Nanobody variants against a Xanthomonadaceae PqqD family protein

The target is a PqqD family protein from Xanthomonadaceae, possibly one domain of it: MTVTTQSVTLASKVVASDDVLMQAVGDEVVLLDLASERYFGLDPVGTRIWELLPEREDLAAIHLALCDEFAAEPSRIEQDLLSLVQTLSEAGLVKVA

The starting binder is a nanobody (VHH) of 123 residues: QVQLVESGGGVVQPGRSLRLSCAASGETGIRLSWGWYRQAPGKQRELVASILELIDRTNYADSVKGRFTISRDNSKNTMYLQMNSLKPEDTAVYYCARGILERPRGPEEYDYWGQGTQVTVSS

The site on the target spans strand residues (Glu28, Val30 and Arg38 to Leu42), the loop residue Asp43, and a helical surface that includes Val45, Asp80, Leu84 and Thr87. The binder's CDR1 lies between Gly41 and the helices, CDR2 reaches Val30, and CDR3 runs along Arg38, Tyr39 and Phe40. Numbering is sequential along each chain and follows no antibody scheme. All structures and outcomes here are computed predictions, and none comes from an assay.

L54Y in CDR2: predicted to be strongly unfavorable for binding. In the starting design, Leu54 rests against the target's Val25, Val30 and Tyr39. With tyrosine there, the binder has no reliable placement on the target. A larger ring with a polar tip may fit poorly on this hydrophobic patch.

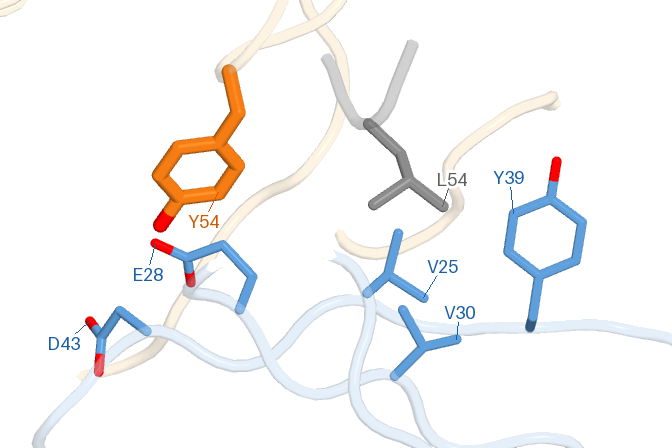
L54Y overlaid on the earlier pose near target Val25, Val30 and Tyr39, with the old side chain gray, the new one orange and target residues blue. In every panel, a dashed line is a polar contact in that particular model; some don't hold up in repeat predictions, and the text doesn't count them.

Modeling suggests that, with R31Q in CDR1 and R103L in CDR3, the binder loses much of its affinity. Arg31 forms a salt bridge with target Glu28 and a backbone hydrogen bond with Gly41, while Arg103 only grazes target Arg38. The mutant's pose is uncertain. Arg31 has more contacts to lose, but the effects of the two mutations cannot be separated.

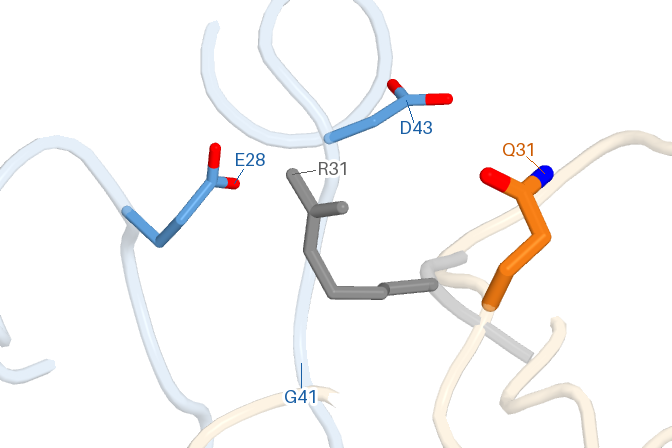
R31Q overlaid on the earlier pose, with target Glu28, Gly41 and Asp43.

When introduced into CDR1, G29P is predicted to impair binding severely. Gly29 makes a backbone-to-backbone hydrogen bond with target Asp43. Proline has no amide hydrogen and restricts the backbone, either of which could disrupt that pairing, although the mutant yields no dependable complex to inspect.

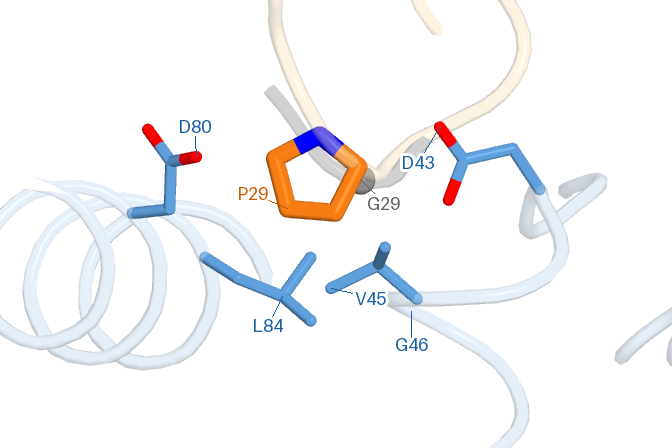
G29P beside target Asp43, Val45 and Asp80.

Together, the CDR3 mutations L101F and E102S badly compromise predicted affinity. Leu101 lies against target Arg38 and Phe40, and Glu102 contacts target Tyr39 and Phe40 while pairing with the Tyr39 backbone. The mutant cannot be placed with confidence. Added bulk at 101, reduced packing at 102, or both could be responsible.

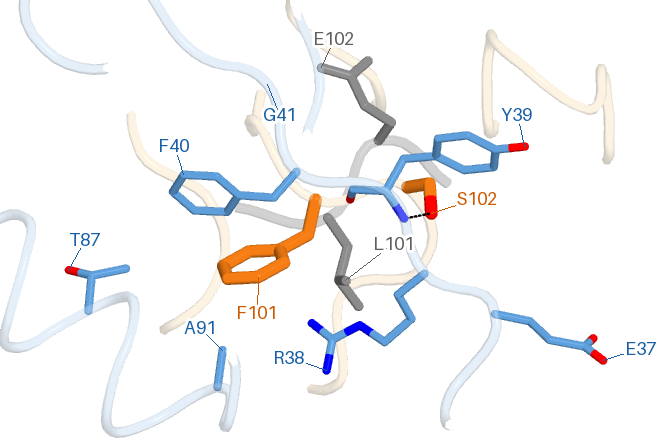
L101F and E102S along target Arg38, Tyr39 and Phe40.

The next mutant carries T28K and G29Y in CDR1; the computed verdict is inconsequential. Tyr29 keeps the backbone bond to target Asp43 and adds packing on Val45, Gly46, Ile49, Asp80 and Leu84. Where Thr28 only brushes target Leu84, Lys28 meets Asp80 but also sits near the positive Arg76. Binder Glu27 is no longer close to the like-charged target Asp80. Gains and costs may cancel, and neither mutation is kept.

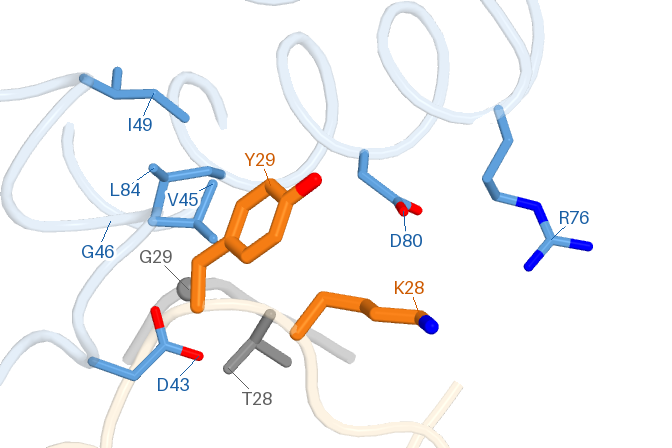
T28K and G29Y with target Asp43, Val45, Arg76, Asp80 and Leu84.

Y112N in CDR3: highly unfavorable for predicted binding. Tyr112 has no steady contact with the target, yet the mutant lacks a well-defined pose. The contacts do not explain this; the ring may help support the shape of CDR3. The starting sequence remains the best design so far.

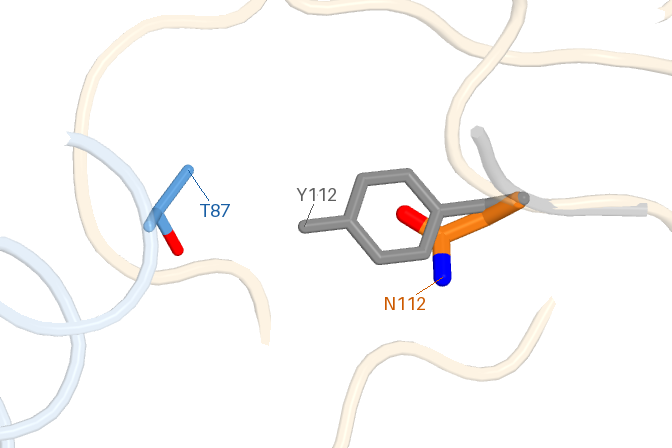
Y112N overlaid on the earlier pose, with target Thr87.

Modeling suggests that the binder gains affinity with G29H. His29 preserves the backbone bond to target Asp43, adds hydrogen bonds to Asp43 and Asp80, and packs against both and against Val45. Elsewhere, binder Leu54 picks up target Gly41, and binder Glu27 trades one acidic neighbor, Asp80, for another, Asp43. A ring that donates hydrogen bonds plausibly suits these aspartates better than tyrosine, which adds only packing. G29H is carried forward.

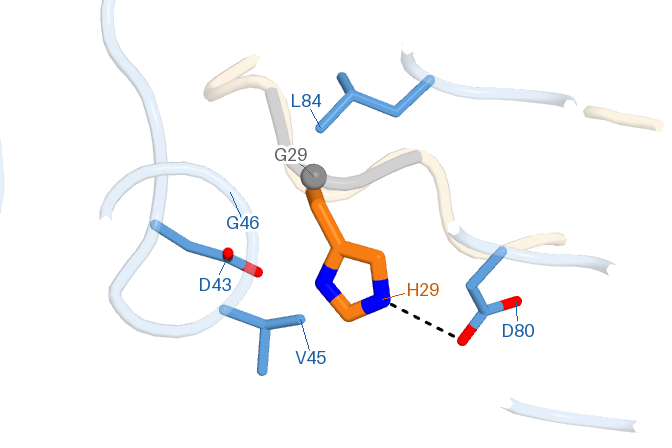
G29H with target Asp43, Val45 and Asp80.

When added to the His29 binder, E102L and R103F greatly improve predicted binding. In that design, Glu102 touches only target Tyr39. Leu102 retains the backbone bond to Tyr39 and spreads its packing over Val30, Tyr39, Phe40 and Gly41. Phe103 settles against Tyr39 too, whereas Arg103 hardly reaches Arg38. Binder Leu54 loses its Gly41 contact. Covering this largely nonpolar strand surface with hydrophobic side chains probably explains the gain, though the credit belongs to the pair. Both join the best design so far.

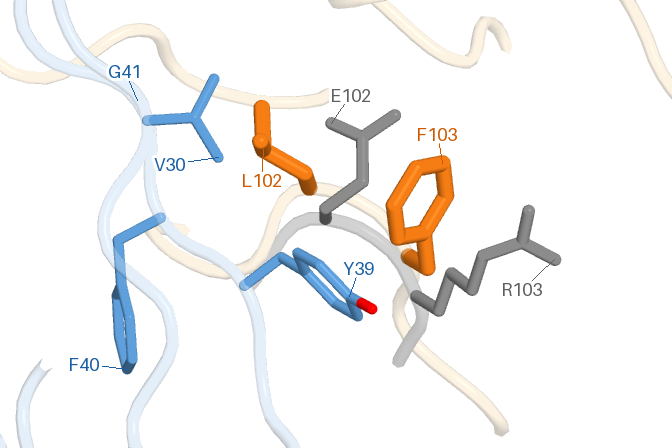
E102L and R103F with target Val30, Tyr39, Phe40 and Gly41.

The F103Y mutation leaves predicted affinity about where it is. Either ring lies against target Tyr39, and the added hydroxyl makes no new contact, suggesting that the two aromatics do the same job. Phe103 stays.

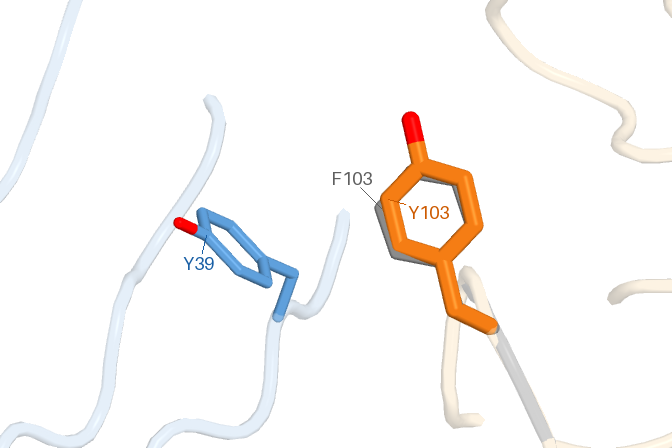
F103Y next to target Tyr39.

For the R31G mutant, the computed verdict is strongly detrimental. Gly31 retains the backbone bond to target Gly41 but gives up arginine's salt bridge to Glu28 and its packing on Gly41 and Asp43. Neighboring contacts shift: binder Ile30 leaves target Thr87 and picks up Phe40 and Leu42, and binder Leu32 meets Gly41. These apparently cannot make up for the missing side chain, and glycine may also loosen the loop.

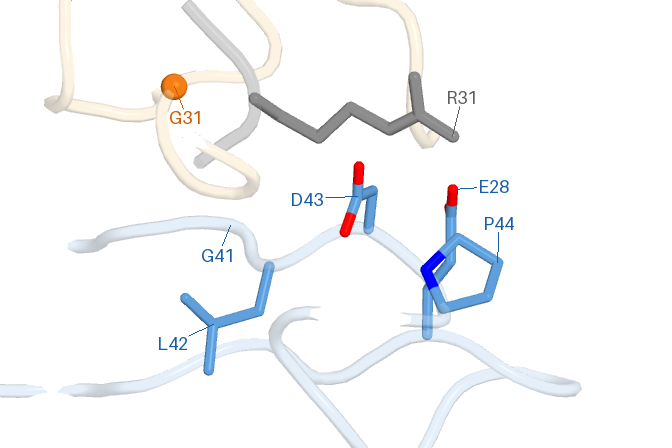
R31G with target Glu28, Gly41 and Asp43.

I30S in CDR1: very unfavorable for modeled binding. Ile30 sits against Leu84 and Thr87 on the target's helix, while Ser30 makes only glancing contact with Gly41, Leu42 and Leu84. A small polar side chain probably leaves this mostly nonpolar spot poorly covered.

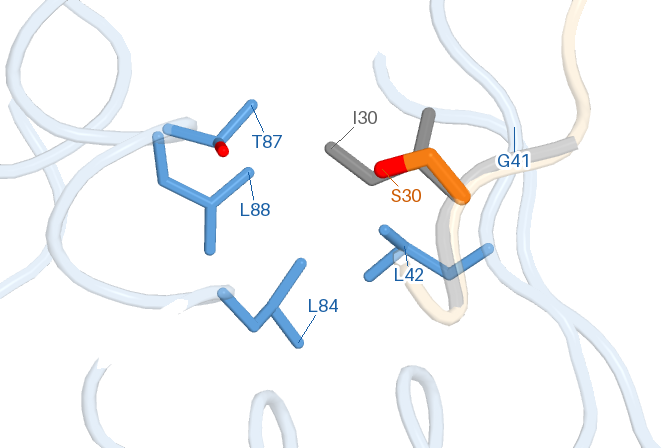
I30S with target Leu42, Leu84 and Thr87.

With I30V, modeling suggests that the binder roughly retains its affinity. The valine only skims target Gly41, Leu42, Leu84 and Thr87, so contacts alone do little to distinguish it from serine. Hydrophobic character or beta branching, both shared with isoleucine, may matter more than close packing. Ile30 is kept.

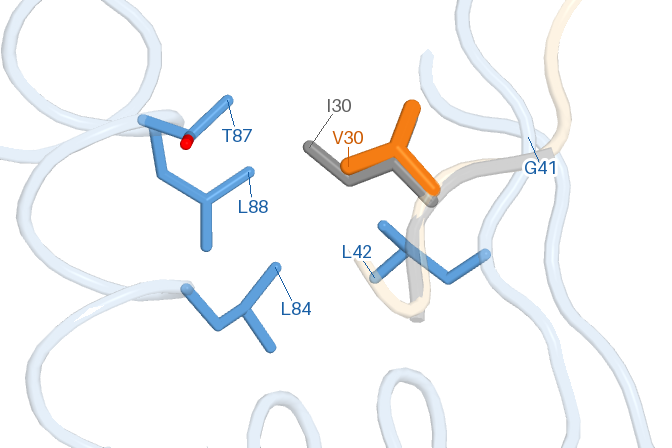
I30V with target Leu42, Leu84 and Thr87.

When introduced into the best design so far, R31I improves predicted binding. Ile31 gives up the salt bridge with target Glu28 and the contact with Asp43, but packs against Glu28, Gly41 and Leu42 and holds the backbone bond to Gly41. The charge pair is therefore dispensable in this model. Unlike glycine, isoleucine supplies replacement packing, and its beta branching may favor an extended backbone beside the target's strand. R31I is carried forward.

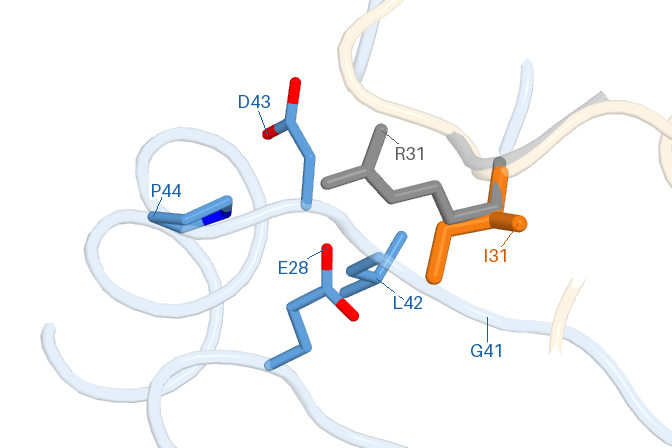
R31I with target Glu28, Gly41 and Leu42.

The L102R mutation sharply compromises predicted affinity. Arg102 still touches target Tyr39 and bonds to its backbone, but leucine's contacts with Val30, Phe40 and Gly41 disappear. A new contact between binder Ile31 and target Asp43 does not compensate. This single change supports a role for Leu102 itself, probably as hydrophobic cover that neither arginine nor glutamate provides as well.

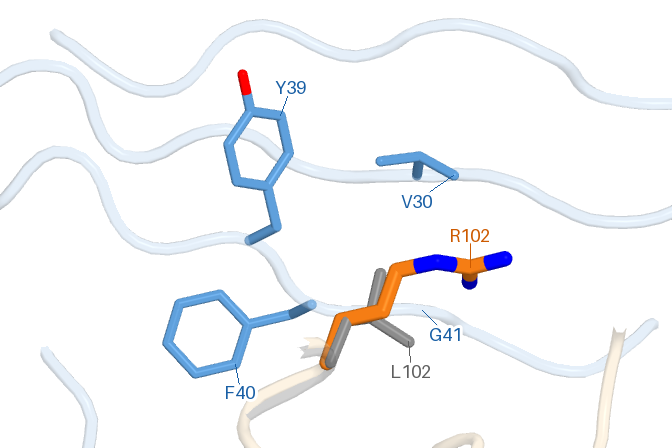
L102R with target Val30, Tyr39, Phe40 and Gly41.

The I100Q mutant changes CDR3; the predicted verdict is severely detrimental. Ile100 bridges Phe40 on the target's strand and Thr87 on its helix. No trustworthy pose emerges with glutamine, whose polar amide is likely a poor substitute against the phenyl ring.

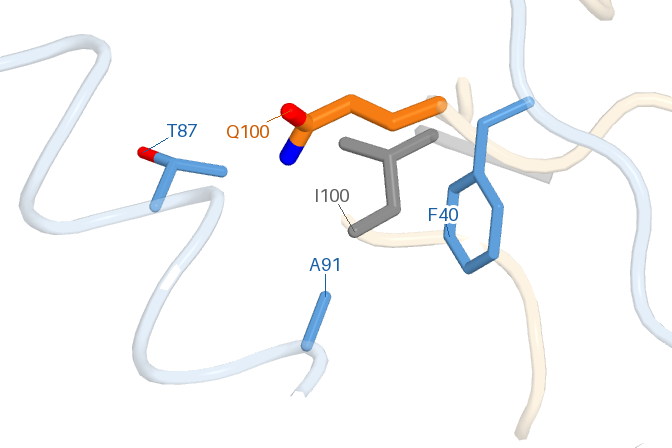
I100Q overlaid on the earlier pose, with target Phe40, Thr87 and Ala91.

L101P: expected to be strongly unfavorable for binding. Leu101 leans on target Arg38 and Phe40, and the proline mutant has no clear binding mode. Proline removes leucine's reach and may distort the backbone just before Leu102 pairs with target Tyr39.

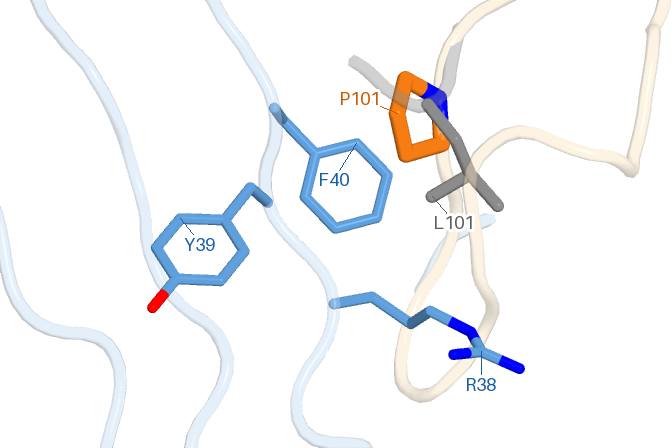
L101P overlaid on the earlier pose, with target Arg38, Tyr39 and Phe40.

Modeling suggests that the binder loses affinity with E27Y and I31L in CDR1. Tyr27 removes a negative charge near target Asp43 but scarcely contacts that residue. Leu31 keeps isoleucine's contacts with target Glu28, Gly41 and Leu42, including the backbone bond, and adds Asp43. These contacts do not account for the decline. Loss of beta branching is one possibility, but either mutation could be the cause, and neither is kept.

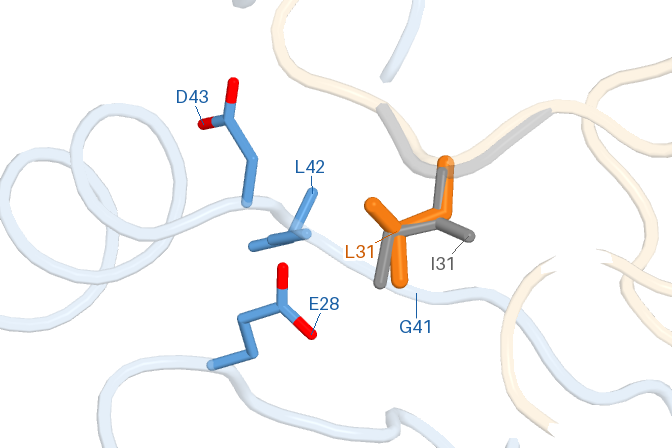
I31L with target Glu28, Gly41, Leu42 and Asp43.

The best design overall carries G29H, R31I, E102L and R103F. Its interface is modeled with confidence, and it is predicted to bind far better than the starting design. Its sequence is: QVQLVESGGGVVQPGRSLRLSCAASGETHIILSWGWYRQAPGKQRELVASILELIDRTNYADSVKGRFTISRDNSKNTMYLQMNSLKPEDTAVYYCARGILLFPRGPEEYDYWGQGTQVTVSS

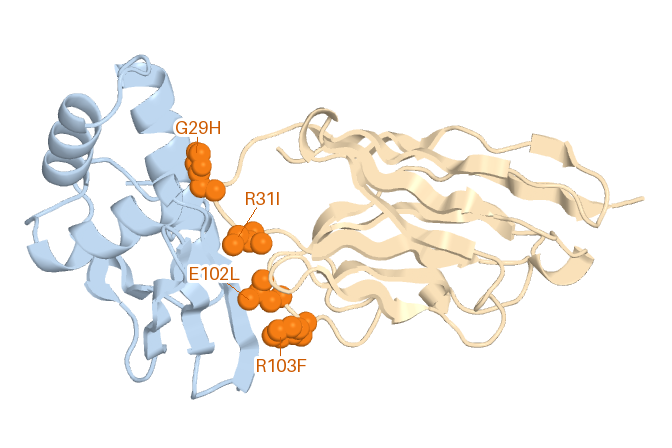
The whole final complex, with the target pale blue, the binder pale orange and the side chains that differ from the start as orange spheres.

Against this target, the predictions favor backbone pairing surrounded by well-fitted hydrophobic side chains. Binder positions 29, 31 and 102 bond to the backbones of target Asp43, Gly41 and Tyr39, respectively. In CDR1, the preferred residues are histidine at 29 for the target's Asp43 and Asp80, isoleucine or valine at 30 facing its helix, and isoleucine at 31 along its strand. In CDR3, the predictions favor aliphatic Ile100, Leu101 and Leu102 around target Phe40, with phenylalanine or tyrosine at 103 against Tyr39. Leu54 in CDR2 covers target Val30. Binder Glu109 also forms a salt bridge with target Arg38, though no mutant tests its worth.

The predictions argue against proline at 29 or 101, glycine at 31, polar or charged replacements at 30, 100 and 102, and tyrosine at 54. They also favor keeping Tyr112, even though it has no steady contact with the target.